# Designing an antibody against SH3 domain-binding glutamic acid-rich-like protein 2

The target is bovine SH3 domain-binding glutamic acid-rich-like protein 2. Its site combines a lysine-rich helix, neighboring loops and part of another helix.

Target sequence: MVIRVFLASSSGFVAIKKKQQDVVRFLEANKIEFEEVDITMSEEQRQWMYKNIPPEKKPAQGNPLPPQIFNDDQYCGDYDSFFESKESNTVFSFLGLKSQLASKAES

Starting antibody Fv: VH: QVQLVQSGAEVKKPGASVKVSCKASGYTSTDYLMHWVRQAPGQGLEWMGYIEFDDGETKYAQNFQDRVTMTRDTSISTAYMELSRLRSDDTAVYYCARVMVHDEDLRLEVYWGQGTTVTVSS VL: DIVMSQSPSSLSASVGDRVTITCKSSQSLFDFFFDLNQLAWYQQKPGKSPKLLIYWADKLASGVPDRFSGSGSGTDFTLTISSLQPEDFATYYCQQSSEGTTFGQGTKLEIK

The two are predicted to dock like this:
């Protein structure tokens, strides 16, 4: 299973750039395997992302904003839900990954 | 209200450097770019570069890359542009412009400084 | 760098006229994630700082009269003034923000 971070490399979107960096830096710091999917110039990748976000998780107005986080093809959430998962110590569950504690208890 | 106040006019000789300041007031967010744009007499707008105010990362226009330095001091909400090895064709009005994209609705917010006249005379 | 070409360089028009100014970029300004074009239009009067009119190609900036409109996508963009007023005498610039920033060379609008 590979975490996928859909992001934009668009110039001038500073707040969004910081949100994307926060996600990427967290994954790097926790040694979680992931790939970045830059859709700035790719309609095909944007269409895939949009179709694979559950309808109830799409914004009421406009397009879903970056970053958007998937585990393989399964939608995890946006930045706000990622941030909330960090605040509540549920980020591994948010990503669809086994926690180190849960993994140790099983073995 | 956000206001950008630039430092006063400068007269320089060829070969010198100039450092223009741009102080922002009436604002608390640092999620913006400070752009520097100049305009020679009777000419159009020429982009020089920007600095991301929060982390200090810069992007310079190619033709200024080796002569311009942009910095900021977050404690006094001030951005700086320094242009070195001045020539007579660097005579211009230098503007700072604060550009912010709101991440909720993608609304663009732009504020301009009043401009700083820099005259380079031989 | 992205090159921005404006047309015309100058024009004269009468109060009440419909005026169009075009801008062409050397590469597409469309952003698929945000579903927008990174193009803005500015007005500048002599001795004054530029004023934002239009952003994202077609969004009217706050406080700008609705006789101003923007259109276009990708590489071809148009600024329209539907009924020219005496206060619209100015120079107009298009500006891309897709890769750094580039301004067009400007269009000087004179009212006759």
């Amino acid at each position: 299973m590979v975490i996928r971070v859909f992001l934009a490399s668009s110039s001038g979107f500073v707040a969004i750039k910081k949100k994307q960096q926060d996600v990427v830096r967290f994954l790097e710091a926790n040694k979680i395997e992931f790939e970045e999917v830059d859709i700035t110039m790719s309609e095909e990748q944007r269409q895939w992302m949009y179709k694979n976000i559950p309808p109830e998780k799409k914004p009421a107005q406009g397009n879903p904003l970056p970053p958007q986080i998937f585990n393989d093809d399964q939608y995890c959430g946006d930045y706000d839900s990622f941030f909330e998962s960090k605040e509540s110590n549920t980020v591994f569950s948010f990503l669809g990954l086994k926690s180190q504690l849960a993994s140790k208890a099983e073995s | 209200q956000v206001q950008l106040v630039q430092s006063g006019a400068e007269v320089k000789k060829p070969g010198a450097s100039v450092k223009v300041s741009c102080k922002a007031s009436g604002y608390t967010s640092t999620d913006y770019l400070m752009h520097w744009v100049r305009q020679a007499p009777g000419q159009g707008l020429e982009w020089m570069g920007y600095i991301e105010f929060d982390d200090g990362e810069t992007k310079y226009a190619q033709n200024f890359q080796d002569r311009v330095t942009m910095t900021r001091d977050t404690s006094i909400s001030t951005a700086y542009m320094e242009l070195s090895r001045l020539r007579s064709d660097d005579t211009a009005v230098y503007y700072c412009a604060r550009v912010m994209v709101h991440d909720e609705d993608l609304r663009l917010e732009v504020y301009w400084g009043q401009g700083t006249t820099v005259t380079v005379s031989s | 760098d992205i090159v921005m070409s404006q047309s015309p360089s100058s024009l004269s028009a009468s109060v009440g006229d419909r005026v169009t100014i075009t801008c062409k970029s050397s590469q597409s300004l469309f952003d698929f994630f945000f579903d927008l074009n990174q193009l803005a239009w500015y007005q500048q009067k002599p001795g004054k700082s530029p004023k934002l009119l239009i952003y994202w190609a077609d969004k009217l900036a706050s406080g700008v009269p609705d006789r101003f409109s923007g259109s276009g996508s990708g590489t071809d963009f148009t600024l329209t003034i539907s009924s020219l007023q005496p206060e619209d005498f100015a120079t107009y610039y298009c500006q891309q923000s897709s890769e750094g920033t580039t301004f067009g060379q400007g269009t000087k609008l004179e009212i006759k």

All structures here are computed, so every effect on binding is a prediction, not a measurement. Heavy- and light-chain residues carry the prefixes H: and L:, target residues carry none, and numbering is sequential along each chain. Each design is made from and compared with the template, the best design so far.

## The light-chain CDR1 and heavy-chain CDR3 loops

Design 1 changes D to V at position H:103 and F to I at positions L:33 and L:34. H:D103 forms a salt bridge with K19, while the phenylalanines lie against a hydrophobic patch around A8, L65 and P66.

Predicted affinity is lower. The binder shifts, the K19 bridge disappears, and both isoleucines reach less of the patch, with L:I34 touching only F13. Lost charge pairing and reduced packing may both contribute.

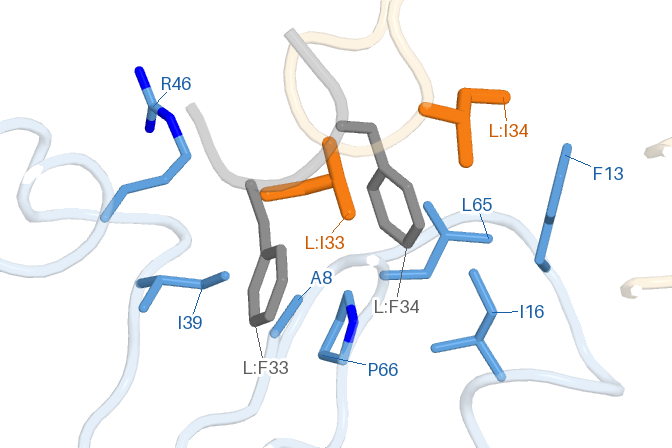
F to I at L:33 and L:34, with old side chains gray, new ones orange, and target residues including A8, F13 and P66 blue. These views use one predicted model apiece and draw its polar contacts as dashes; a bond that most other predictions lack is treated as absent in the text.

Design 2 changes E to F at position H:104, F to S at L:32 and F to T at L:34. H:E104 has no stable partner, L:F32 contacts T40 and R46, and L:F34 covers F13, I16 and L65.

Predicted affinity is far lower, and the binder cannot be placed reliably. Trading aromatic rings for small polar groups plausibly removes important packing.

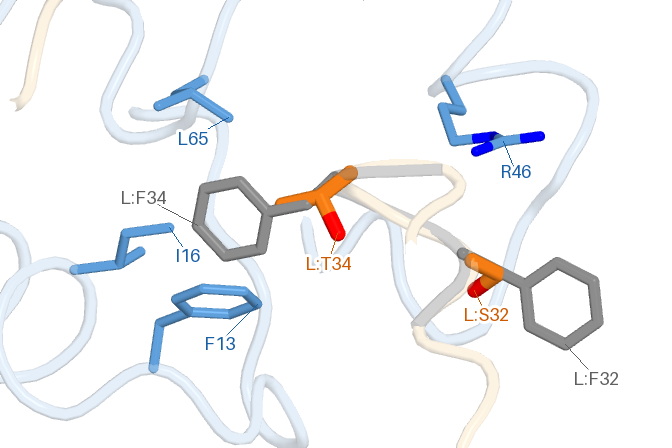
F to S at L:32 and F to T at L:34 near F13, I16, R46 and L65, with the old binder overlaid on the new pose.

Design 3 changes D to L at positions H:103 and L:31, and L to I at H:106. In the template, H:D103 pairs with K19, L:D31 hydrogen-bonds to S10, and H:L106 spans F13 and L65.

The result is lower predicted affinity. In a shifted pose, H:L103 meets A15, I16 and L65, while L:L31 and H:I106 touch F13. The nonpolar contacts apparently fail to repay the lost polar ones.

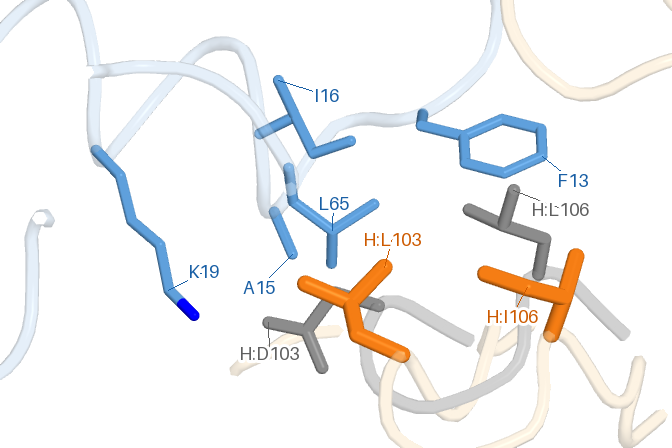
D to L at H:103 and L to I at H:106, near F13, K19 and L65.

Design 4 changes Y to M at position H:32, L to N at H:106 and F to E at L:33. H:Y32 grazes V14, and the other two share contact with L65.

Here predicted affinity is far lower. The binder sits differently, with L:E33 hydrogen-bonding to S10, S11 and T40, and H:N106 to the Q61 and N63 backbone. Polar side chains probably suit the hydrophobic patch poorly.

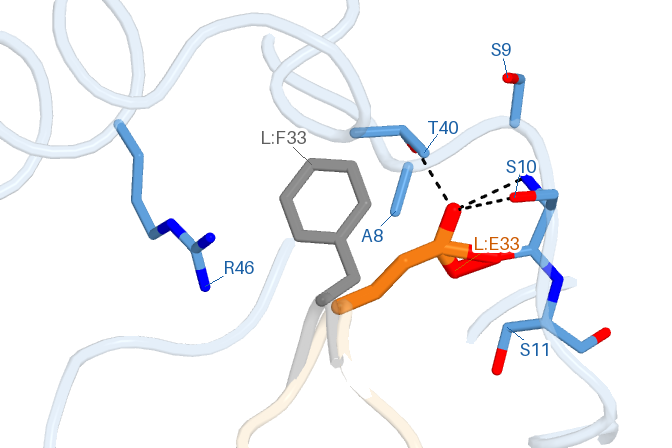
F to E at L:33 near S10, S11, T40 and R46, with the old binder overlaid on the new pose.

Design 5 changes L to F at position H:106, D to N at L:31 and F to I at L:33. The old residues contact F13 and L65, S10, and the patch around I39, respectively.

Predicted affinity is higher, and this becomes the template. H:F106 keeps F13 and L65, L:N31 only brushes F13, and L:I33 rests on A8, I39, T40 and P66. These contacts do not clearly explain the gain, but L:33 evidently need not be aromatic.

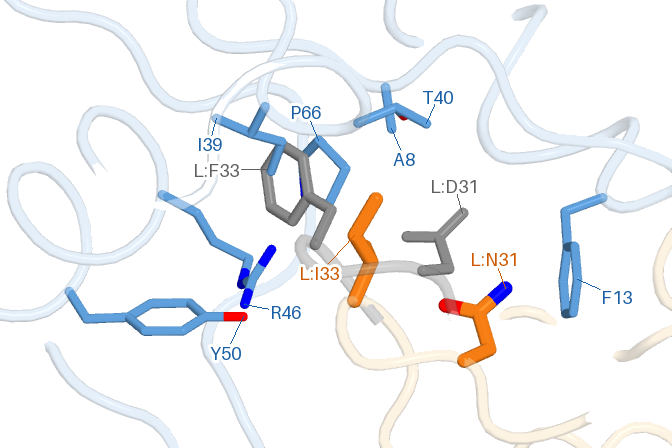
F to I at L:33 and D to N at L:31, near A8, F13, I39 and P66.

Design 6 changes F to V at position H:106, I to V at L:33 and W to Y at L:56. H:F106 and L:W56 both contact F13, while L:I33 lies by I39 and T40.

This combination has lower predicted affinity. H:V106 no longer reaches L65, L:V33 loses T40, and L:Y56 hardly meets F13. Shrinking all three probably loosens the fit.

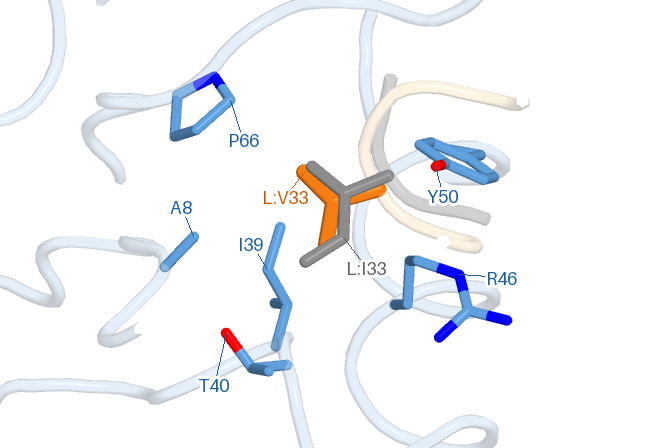
I to V at L:33, near A8, I39, T40 and P66.

## The heavy chain along the helix

Design 7 changes Y to T at position H:50, D to W at H:55 and V to F at H:101. H:Y50 has no persistent contact, H:D55 pairs with K17, and H:V101 touches F13.

Predicted affinity is far lower. H:W55 lies against K17 and K18 and hydrogen-bonds to Q21, but cannot form a salt bridge. H:F101 meets F13 while H:F106 loses F13 and L65, suggesting crowding as well as lost charge pairing.

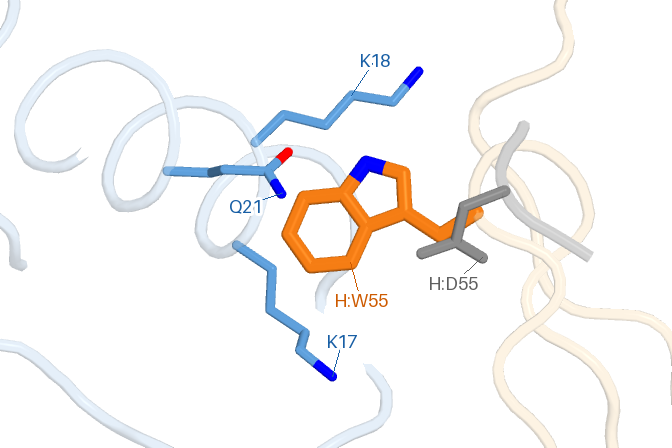
D to W at H:55, beside K17, K18 and Q21.

Design 8 changes Y to M at position H:32, E to W at H:57 and W to K at L:56. H:Y32 skims V14, H:E57 pairs with K17, and L:W56 rests on F13.

Again, predicted affinity is far lower. H:W57 only grazes K17, the other new residues lack stable contacts, and H:D31 loses its bridge to K18. Poorer lysine pairing and less cover for F13 are both plausible causes.

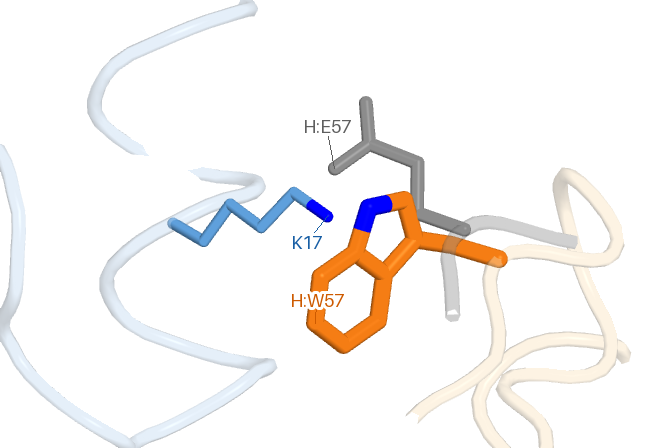
E to W at H:57, beside K17.

## The pocket around I39 and P66

Design 9 changes E to D at position H:109, F to G at L:32 and I to V at L:33. H:E109 has no steady partner, L:F32 leans on R46 and bonds through its backbone to N63, and L:I33 contacts A8, I39, T40 and P66.

Predicted affinity is higher, so all three replacements carry forward. H:D109 still lacks a partner, L:G32 brushes R46, Y50 and N63, and L:V33 keeps A8, I39 and P66. The contacts offer no clear explanation, though glycine may let the loop relax.

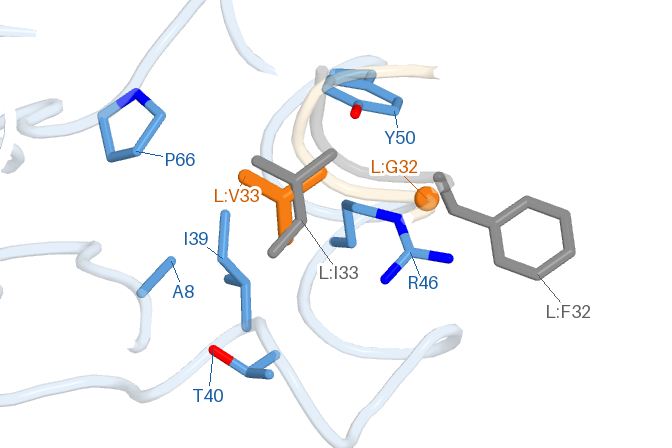
I to V at L:33 and F to G at L:32, near I39, R46, Y50 and P66.

Design 10 changes L to T at position H:33, V to Y at L:33 and F to Y at L:34. H:L33 touches V14, L:V33 occupies the pocket, and L:F34 covers F13, I16, L65 and P66.

Predicted affinity is far lower, and no dependable pose emerges. One possibility is that the patch cannot accommodate the added bulk and hydroxyl groups.

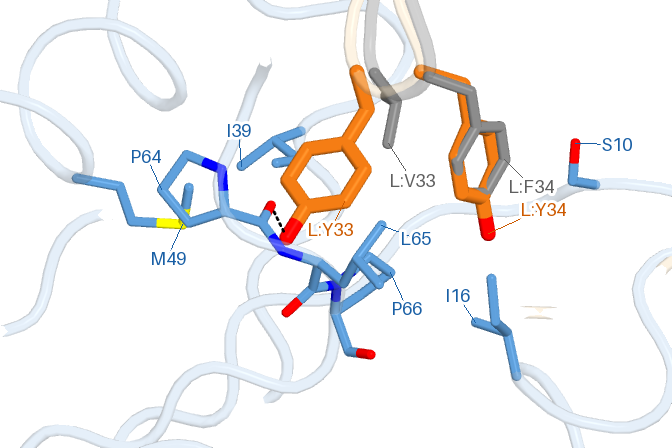
V to Y at L:33 and F to Y at L:34, near I16, I39, L65 and P66.

Design 11 changes V to D at position L:33, F to Y at L:34 and Q to T at L:38. The valine and phenylalanine sit on the hydrophobic patch, while L:Q38 lightly contacts S11 and F13.

The design comes out lower in predicted affinity. L:D33 hydrogen-bonds to S10 and T40 and pairs with R46, but leaves I39 and P66. L:Y34 retains the ring's contacts, and L:T38 has no steady ones. Stripping water from the aspartate may cost more than its bonds return.

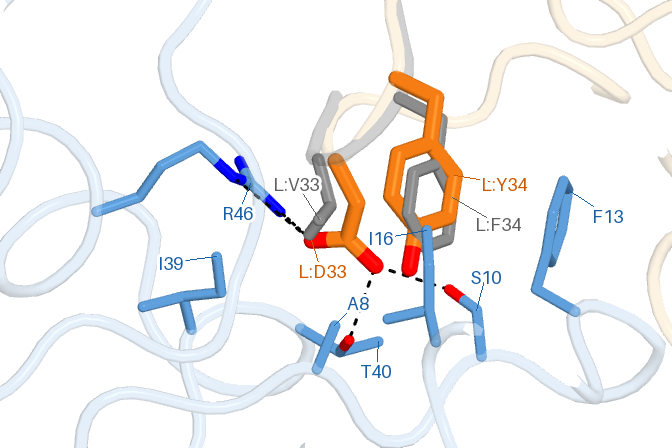
V to D at L:33 and F to Y at L:34, near S10, F13, T40 and R46.

## The surface from S10 to V14

Design 12 changes F to L at position H:106, Q to R at L:38 and T to Y at L:101. H:F106 spans F13 and L65, L:Q38 grazes S11 and F13, and L:T101 has no stable contact.

Predicted affinity is higher, making this the template. H:L106 keeps both partners, L:R38 hydrogen-bonds to the S11 backbone and lies against F13, and L:Y101 brushes S11 and G12. The L:G32 backbone also gains bonds to Y50 and N63. Arginine's reach may help, though its effect is not isolated.

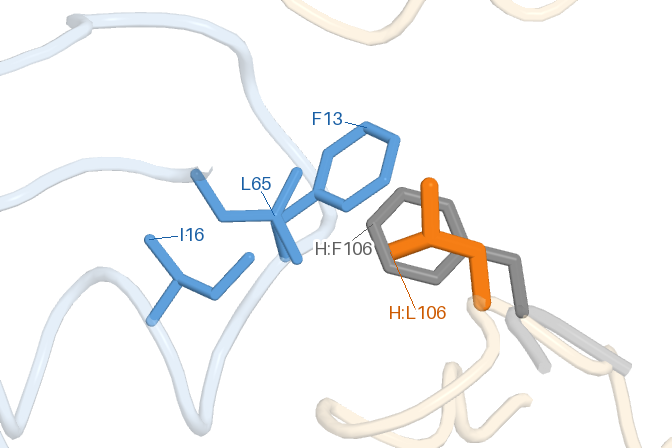
F to L at H:106, near F13, I16 and L65.

Design 13 changes V to I at position H:101, R to L at L:38 and Y to T at L:101. H:V101 touches F13, L:R38 holds S11 and F13, and L:Y101 skims S11 and G12.

Predicted affinity is slightly lower. H:I101 and L:L38 preserve the F13 packing, but L:38 loses its S11 bond and L:T101 makes no steady contact. A new bond from H:Y50 to S11 may partly compensate.

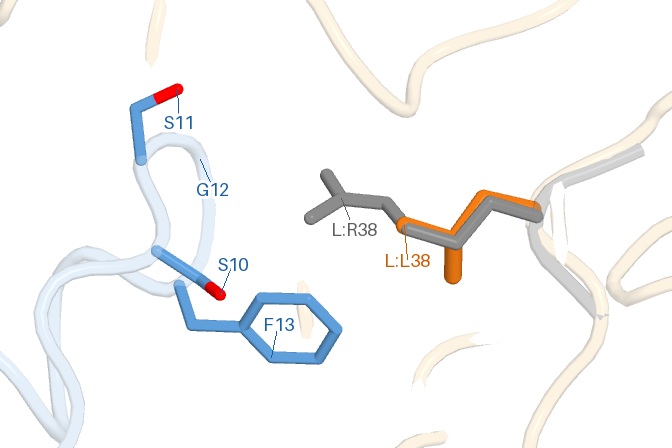
R to L at L:38, beside S10, S11, G12 and F13.

Design 14 changes L to T at position H:33, E to D at H:57 and N to H at L:31. H:L33 covers G12 and V14, H:E57 pairs with K17, and L:N31 hydrogen-bonds to S10.

These replacements give lower predicted affinity. H:D57 keeps the salt bridge, but H:T33 scarcely reaches G12 and V14, and L:H31 loses the S10 bond. Those losses seem the likelier causes.

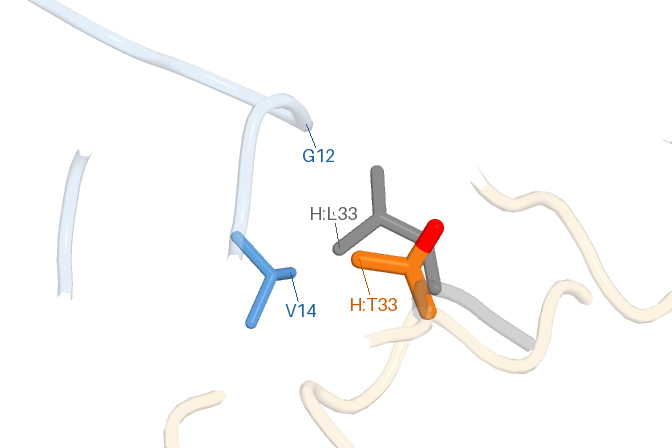
L to T at H:33, beside G12 and V14.

## The whole interface

Design 12 is the best overall, with far higher predicted affinity than the start. It differs from the start by H:D109, L:N31, L:G32, L:V33, L:R38 and L:Y101.

Final sequence: VH: QVQLVQSGAEVKKPGASVKVSCKASGYTSTDYLMHWVRQAPGQGLEWMGYIEFDDGETKYAQNFQDRVTMTRDTSISTAYMELSRLRSDDTAVYYCARVMVHDEDLRLDVYWGQGTTVTVSS VL: DIVMSQSPSSLSASVGDRVTITCKSSQSLFNGVFDLNRLAWYQQKPGKSPKLLIYWADKLASGVPDRFSGSGSGTDFTLTISSLQPEDFATYYCQQSSEGYTFGQGTKLEIK

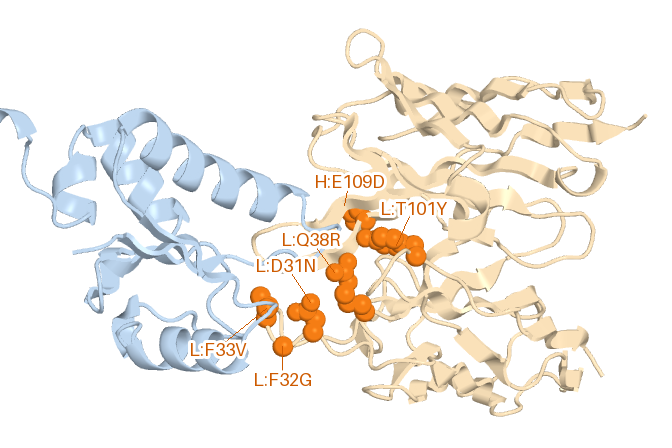
The final complex, with the target pale blue, the binder pale orange, and side chains that differ from the start as orange spheres.

Along the helix, the predictions favor acidic side chains: H:E52, H:D55 and H:E57 for K17, H:D31 and H:D54 for K18, and H:D103 for K19. Nearby they favor hydrophobic packing, with H:L33 on V14, and with H:V101, aromatic L:F34 and L:W56, and leucine or phenylalanine at H:106 around F13.

In light-chain CDR1, the preferred combination is a small hydrogen-bonding residue at L:31, glycine at L:32, a compact nonpolar residue at L:33 and arginine at L:38. Because replacements come in groups, each preference is an inference. The predictions disfavor exchanging the lysine-facing acids for hydrophobic residues, putting polar groups into the hydrophobic patch, and shrinking L:F34.